# Shaping a nanobody against an acetyltransferase

The target is an acetyltransferase from Geodermatophilaceae, or possibly one domain of it. The binding site spans several strands, their neighbouring loops and one helical residue, mixing charged side chains with nonpolar patches.

Target sequence: MEITVVDVPERGRFEIRDGERVVGLASYHVHEGVMTLPHTEIDPTMGGRGLGTQLVATVLTAARERGLHVLPYCSFIRKYLVDHPEQLDLVADADRPTFGLAPAHS

Starting nanobody: QVQLVESGGGLVQAGGSLRLSCAVSGRTSSVNSMGWFRQAPGKEREFVAGILWRLELTYVADSAKGRFTISRDNAKNSVYLQMDSLKPEDTALYYCAAGSRDTISGYLKEDFYAYWGQGTQVTVSS

Here is the predicted structure of the unmutated complex.
């Protein structure tokens, strides 16, 4: 089992792969400094191996490296952000209420 | 209602090539995925290759990796299996299958697909 995460910009998604087989993906599009994240999917037969966490961590790292804010419409990514509050600065303060995320300053 | 008609099977020498076609008719708008399966005598039917429409994703089983390619022609409502470097162990009845789901999981399994063709025989002689 050789797990890799690959950015596939021509299809607007990151893929997590087991060898050559795509076993998960996170779709995105980028517009004016914002990465919209509408859909994440993981092969459920690969569950319990942290693949979703690995995929999302890579996506959010890429968004940060590219200077992008994120719009996490995908519930899996929102859960990840709840569990990793140090990453919440990727979501603009004004957008956090839309996604049920903790405000930047309380 | 969806109908699938396979063609392109036949007898070929080891090392040769065949191209299987699967023509889709009927409610073609309800088809969002297709797969090729095969069954050798005395064996269970096994996944060969799959293609997902919305995800634009193809996968070929390890036993055929590097030798078989699945492709799609939207204009003709057809899916193809290009089979190169054929071996005697590729001898089987090849089935085309179609389904309405387009998800990353499950498409390797027969129960993912609601519609099936009658099969086309591929025989590879040594």
């Amino acid at each position: 089992m050789e797990i890799t995460v690959v950015d596939v910009p021509e299809r607007g998604r990151f893929e997590i792969r087991d060898g050559e087989r795509v076993v998960g993906l996170a779709s995105y599009h980028v517009h004016e400094g914002v990465m919209t994240l509408p859909h994440t999917e993981i092969d459920p037969t690969m569950g319990g191996r942290g693949l979703g966490t690995q995929l999302v961590a890579t996506v959010l790292t890429a968004a940060r490296e590219r200077g992008l804010h994120v719009l996490p419409y995908c519930s899996f990514i929102r859960k990840y952000l709840v569990d990793h509050p140090e990453q919440l600065d990727l979501v603009a303060d004004a957008d956090r209420p839309t996604f049920g995320l903790a405000p930047a300053h309380s | 209602q969806v109908q699938l008609v396979e063609s392109g099977g036949g007898l070929v020498q080891a090392g040769g090539s065949l191209r299987l076609s699967c023509a889709v008719s009927g409610r073609t708008s309800s088809v969002n995925s297709m797969g090729w399966f095969r069954q050798a005598p005395g064996k269970e039917r096994e996944f060969v290759a799959g293609i997902l429409w919305r995800l634009e994703l193809t996968y070929v089983a390890d036993s055929a990796k590097g030798r078989f390619t699945i492709s799609r022609d939207n204009a003709k409502n057809s899916v193809y299996l290009q089979m190169d470097s054929l071996k005697p162990e590729d001898t089987a009845l090849y089935y085309c299958a179609a389904g309405s789901r387009d998800t990353i999981s499950g498409y390797l399994k027969e129960d993912f697909y609601a519609y099936w063709g009658q099969g086309t025989q591929v025989t590879v002689s040594s």

All structures and binding outcomes here are computed predictions, not laboratory measurements. Residues are numbered sequentially along each chain, without an antibody numbering scheme.

At the start, the binder's CDR2 loop supplies L55, which packs on target L25 and makes a backbone hydrogen bond to R13, and E56, which forms a salt bridge with R11. Its L57 and Y59 rest on target V22 and R21, and framework K65 pairs with E20. In CDR3, I104 lies across target V22, V23, G24 and E41, hydrogen bonding to E41 through the backbone, while S105 meets D43 and P44.

Each step mutates the binder and is compared with the parent, the best design so far.

## CDR2 and CDR3 along the strands

Does binding rise after R54Q/L57Y/T103I? No, it is predicted to fall. In the parent, binder R54 and T103 only graze target E41, and L57 packs on V22. The variant cannot be placed confidently, so its contacts are unknown. Tyrosine may be too bulky beside V22, or losing a positive charge near E41 may matter.

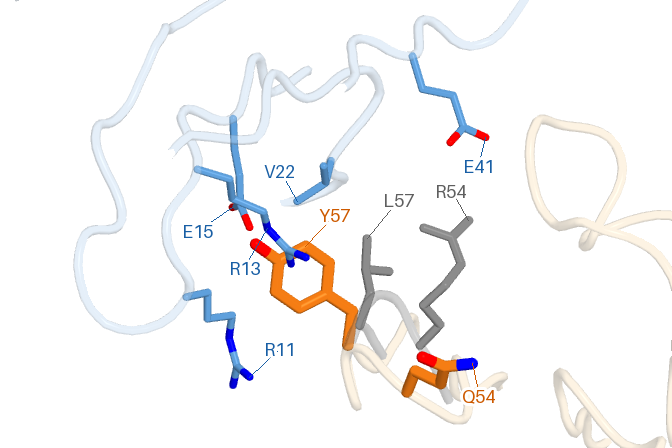
Binder L57Y and R54Q, laid onto the parent's pose near target R13, V22 and E41, with old side chains gray, new ones orange and target residues blue. These views use one predicted model apiece and draw its polar contacts as dashes; the text goes by what most predictions agree on, which may be fewer bonds.

Would L57I/S105F count as affinity maturation? Yes, predicted affinity improves, and this becomes the parent. In CDR2, I57 keeps target V22 and adds R13. In CDR3, F105 extends serine's contacts with D43 and P44 to E41 and I42. Binder E56 also packs against R11, and T103 gains a hydrogen bond to E41. Broader packing plausibly helps, though neither mutation can be credited alone.

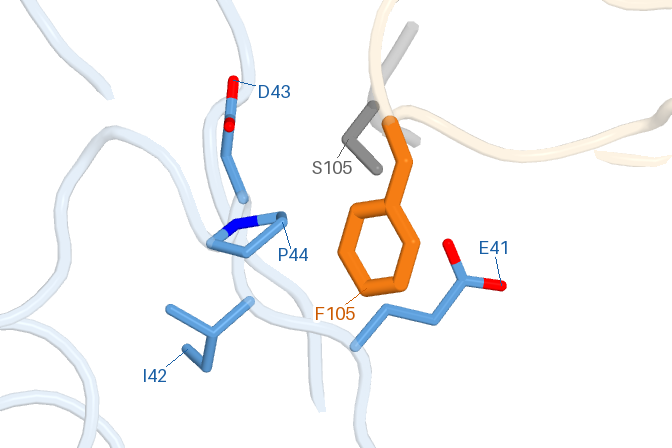
Binder S105F beside target E41, I42, D43 and P44.

Does I57V/T103L/Y107F outperform the parent? No, it is predicted to do far worse, with no reliable pose. Valine shortens the side chain that packed on target R13 and V22, and leucine cannot reproduce the hydroxyl of T103, the residue bonded to E41. Either could be costly. Binder Y107, in CDR3, had only brushed R21.

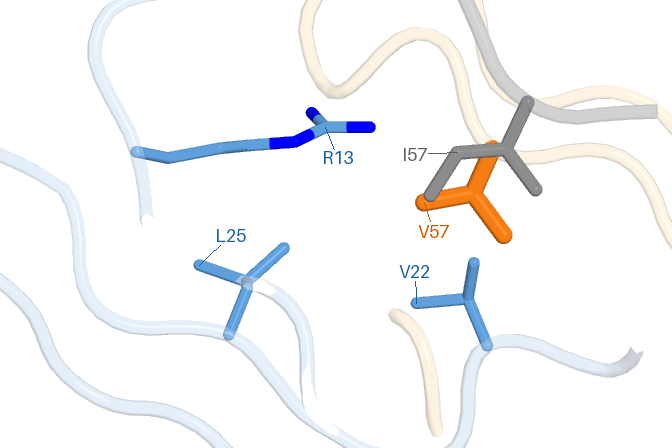
Binder I57V near target R13, V22 and L25.

Is Y59E/F105Y/L108E worth making? Probably not, as a large drop in binding is predicted. Binder Y59 and CDR3's L108 both packed on target R21, while F105 covered E41 through P44. Glutamates might seem natural partners for arginine, but no convincing pose emerges. R21 may serve better as a packing surface, although the hydroxyl added at 105 could also be responsible.

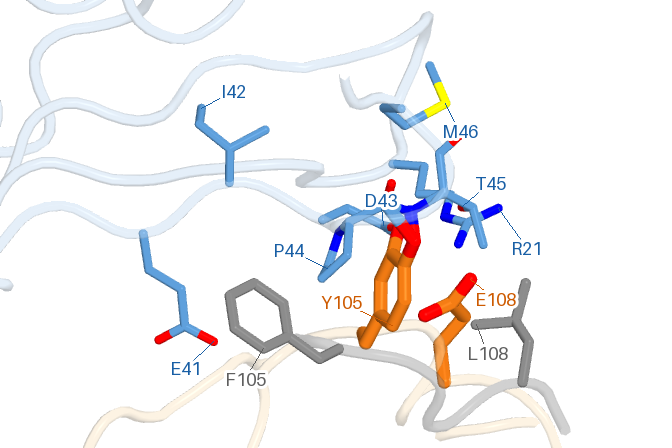
Binder F105Y and L108E with target R21 and the stretch from E41 to M46.

Is L55I/T103Q/I104V a stronger or weaker binder? Much weaker, by prediction, and its placement is uncertain. The mutations look mild, but they alter binder L55 against target R13 and L25, T103 against E41, and I104 against V23, G24 and E41. Both L55 and I104 made backbone hydrogen bonds, which may depend on side chains seating the loops precisely.

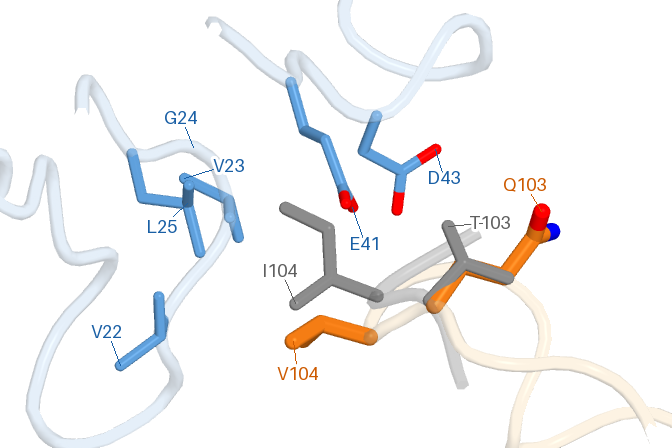
Binder I104V and T103Q, laid onto the parent's pose near target V23, G24 and E41.

Does binding increase with I57L/I104L? No, it is expected to decline, and the pose becomes unreliable. Binder I57 had packed on target R13 and V22, and I104 on V23, G24 and E41. Leucine has the same atoms as isoleucine but branches farther from the backbone, so shape appears to matter at one or both positions.

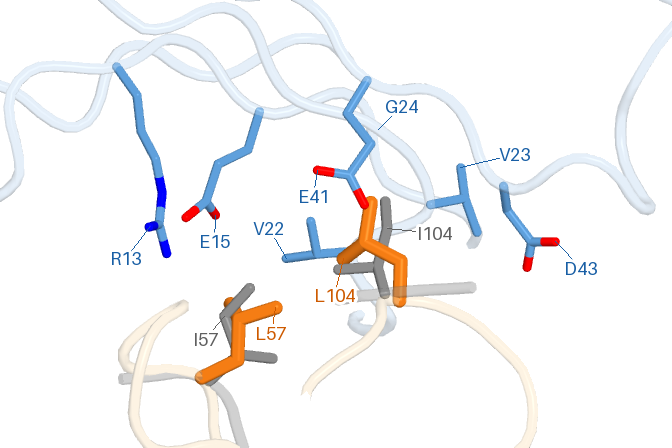
Binder I104L and I57L near target R13, V22, V23, G24 and E41.

## Around target E41 to P44

Would W53F/F105K/G106L mature affinity? Yes, the prediction shows a gain, and all three mutations carry forward. Binder 53, in CDR2, has no steady target contact before or after. K105 packs on target E41 and P44, covering less than phenylalanine did, while L106 reaches P44 where glycine made no lasting contact. Binder I104 gains D43 and gives up G24. Leucine's nonpolar surface suits a proline ring, and lysine's charge may suit the acidic surroundings, though no salt bridge appears.

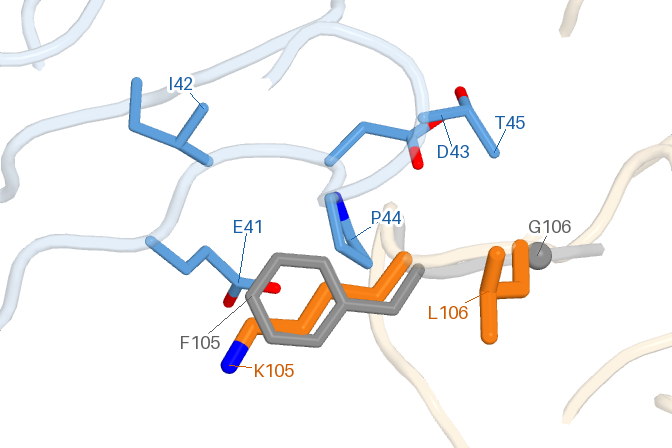
Binder F105K and G106L along target E41 to T45.

Does I104M/K109Q bind better than the parent? No, it is predicted to bind far less well and has no dependable pose. Binder I104 was packed among target V23, E41, I42 and D43, whereas CDR3's K109 scarcely reached T45. Flexible methionine may fill that space poorly, but the lost positive charge could contribute too.

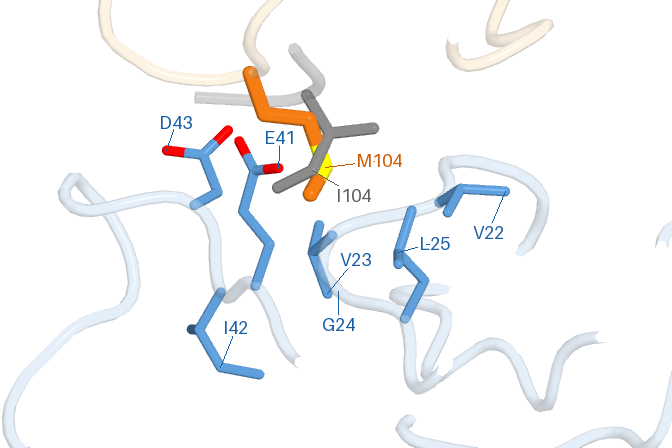
Binder I104M among target V23, E41, I42 and D43.

What about T103P/L108P, is it worthwhile? Probably not, since predicted binding falls steeply. Binder T103 had hydrogen bonded to target E41, and L108 had packed on R21. Proline restricts the backbone and lacks an amide hydrogen, so two of them could reshape CDR3. No trustworthy pose is available to check this.

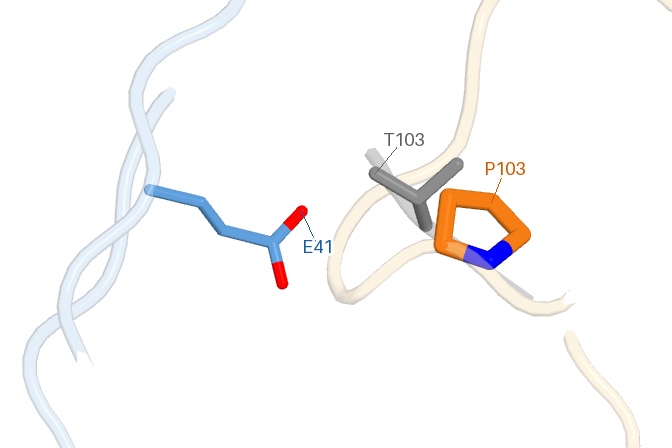
Binder T103P, laid onto the parent's pose beside target E41.

## Target R11, E41 and the surrounding surface

Is E56S/T103D stronger or weaker than the parent? It is computed to be far weaker, without a settled pose. Serine removes the charge with which binder E56 bridged to target R11, and aspartate puts a negative charge where T103 bonded to the acidic E41. Both changes look electrostatically unfavorable.

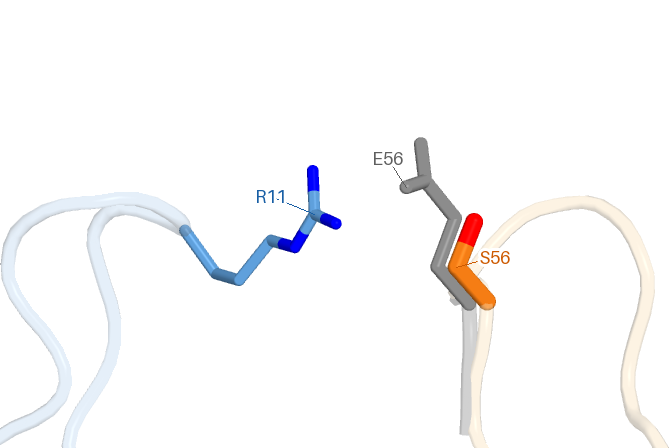
Binder E56S, laid onto the parent's pose beside target R11.

Does binding go up after Y107W/A114L? Yes, it is predicted to rise sharply, and this is the new parent. Neither CDR3 position touches the target steadily, before or after. The one contact gained is a backbone hydrogen bond from binder L106 to target D43. The larger side chains may brace the loop, but the contacts alone do not explain so large a gain.

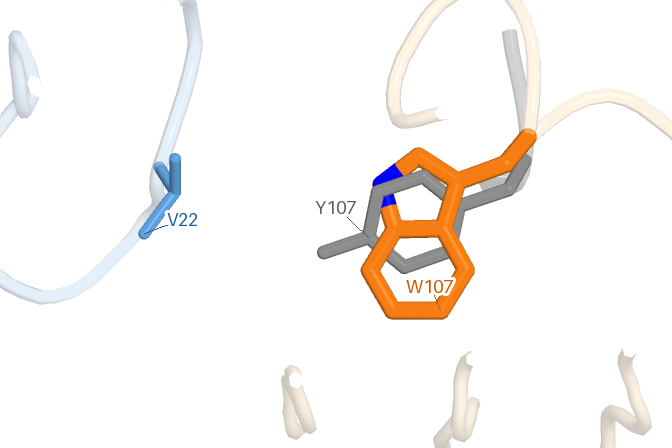
Binder Y107W with target V22.

## The contacts at R21 and along E41 to P44

Would Y59L/L106R be an affinity-maturing change? No, predicted affinity erodes badly, and no pose is well supported. Binder Y59 loses the ring that lay on target R21. L106, which packed on P44 and bonded to D43, becomes long and charged. Arginine might be expected to pair with D43, but any such benefit fails to rescue this combination.

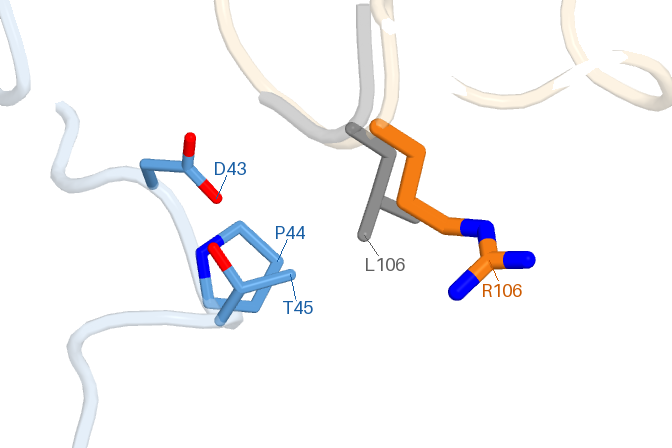
Binder L106R near target D43, P44 and T45.

Does I57L/K105Y/L108D outperform the parent? No, the model puts it far behind and cannot position it confidently. In the parent, I57 packs on target R13 and V22, K105 on E41, I42 and P44, and L108 on R21. This echoes an earlier step combining tyrosine at 105 with an acid at 108, so either may be unsuitable, as may leucine at 57.

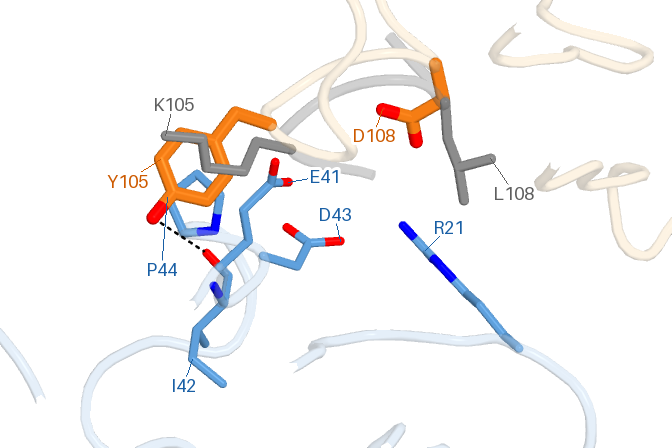
Binder K105Y and L108D near target R21 and E41 to P44.

Is Y59F/L106I worth trying? Probably not, for binding is predicted to drop substantially. Binder F59 still packs on target R21, but I106 only skims D43 and P44, losing leucine's packing and backbone hydrogen bond. K105 also loses I42. The contacts point toward position 106, where branching next to the backbone may disturb the fit, though the missing hydroxyl at 59 is not ruled out.

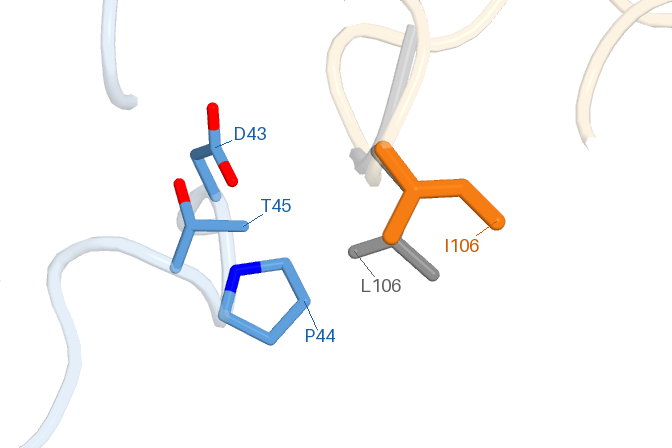
Binder L106I beside target D43, P44 and T45.

Is T103S/I104L the stronger or the weaker binder? The weaker, by a wide predicted margin. Binder S103 keeps the hydrogen bond to target E41. L104 keeps its E41 contacts too, but trades V23, I42 and D43 for G24 and L25. Elsewhere, K65 stops packing on E20, K105 leaves I42, and L106 loses its bond to D43. A shift at 104 seems to spread across the interface.

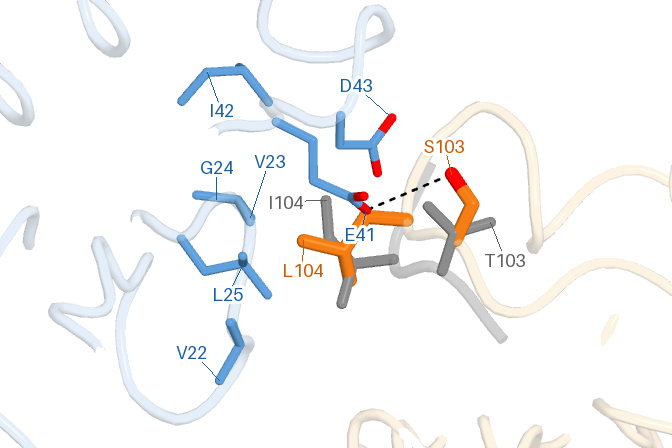
Binder I104L and T103S near target V22 to L25 and E41 to D43.

Does binding rise with K105S/L106G? No, a large fall is predicted. These mutations restore the starting residues. Binder S105 retains target P44 but loses E41 and I42, and G106 hardly reaches D43 or P44, with the backbone hydrogen bond gone. This pair apparently needs enough side chain to hold CDR3 against the target.

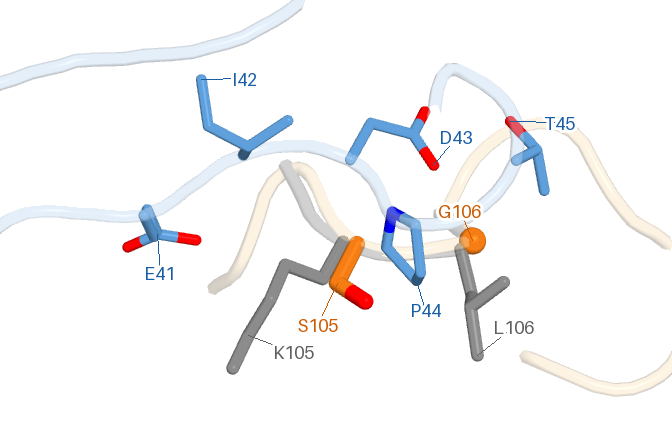
Binder K105S and L106G along target E41 to T45.

## What this target wants

The best design carries W53F/L57I/S105K/G106L/Y107W/A114L. It is predicted to bind far better than the start, with a confidently modelled interface.

Final nanobody: QVQLVESGGGLVQAGGSLRLSCAVSGRTSSVNSMGWFRQAPGKEREFVAGILFRLEITYVADSAKGRFTISRDNAKNSVYLQMDSLKPEDTALYYCAAGSRDTIKLWLKEDFYLYWGQGTQVTVSS

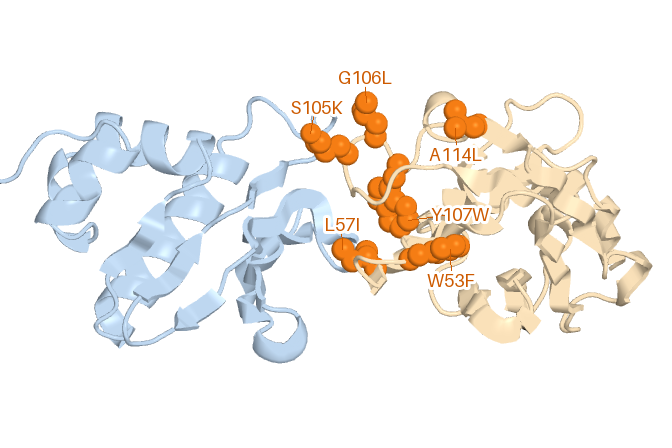
The final complex, with the target pale blue, the binder pale orange and side chains that differ from the start as orange spheres.

The predictions favor a closely fitted CDR3 along target E41 to P44. That means threonine at binder 103 to hydrogen bond with E41, isoleucine at 104 to pack between V23 and E41 to D43, lysine at 105 beside the acidic residues, and leucine at 106 on P44. Backbone hydrogen bonds from 104 and 106 secure this stretch. The bulky pair W107 and L114 is also favored, despite lacking steady target contact.

Across the rest of the site, they favor binder L55 on target L25, a negative charge at 56 for R11, and isoleucine at 57 on R13 and V22. Binder Y59 and L108 provide packing for R21, and K65 supplies a positive charge for E20.

They disfavor variants with acids at binder 59, 103 or 108, prolines at 103 and 108, or small residues at 105 and 106, as well as leucine and isoleucine exchanges at 104 and 106. Every step combines mutations, so these preferences for single positions remain inferences.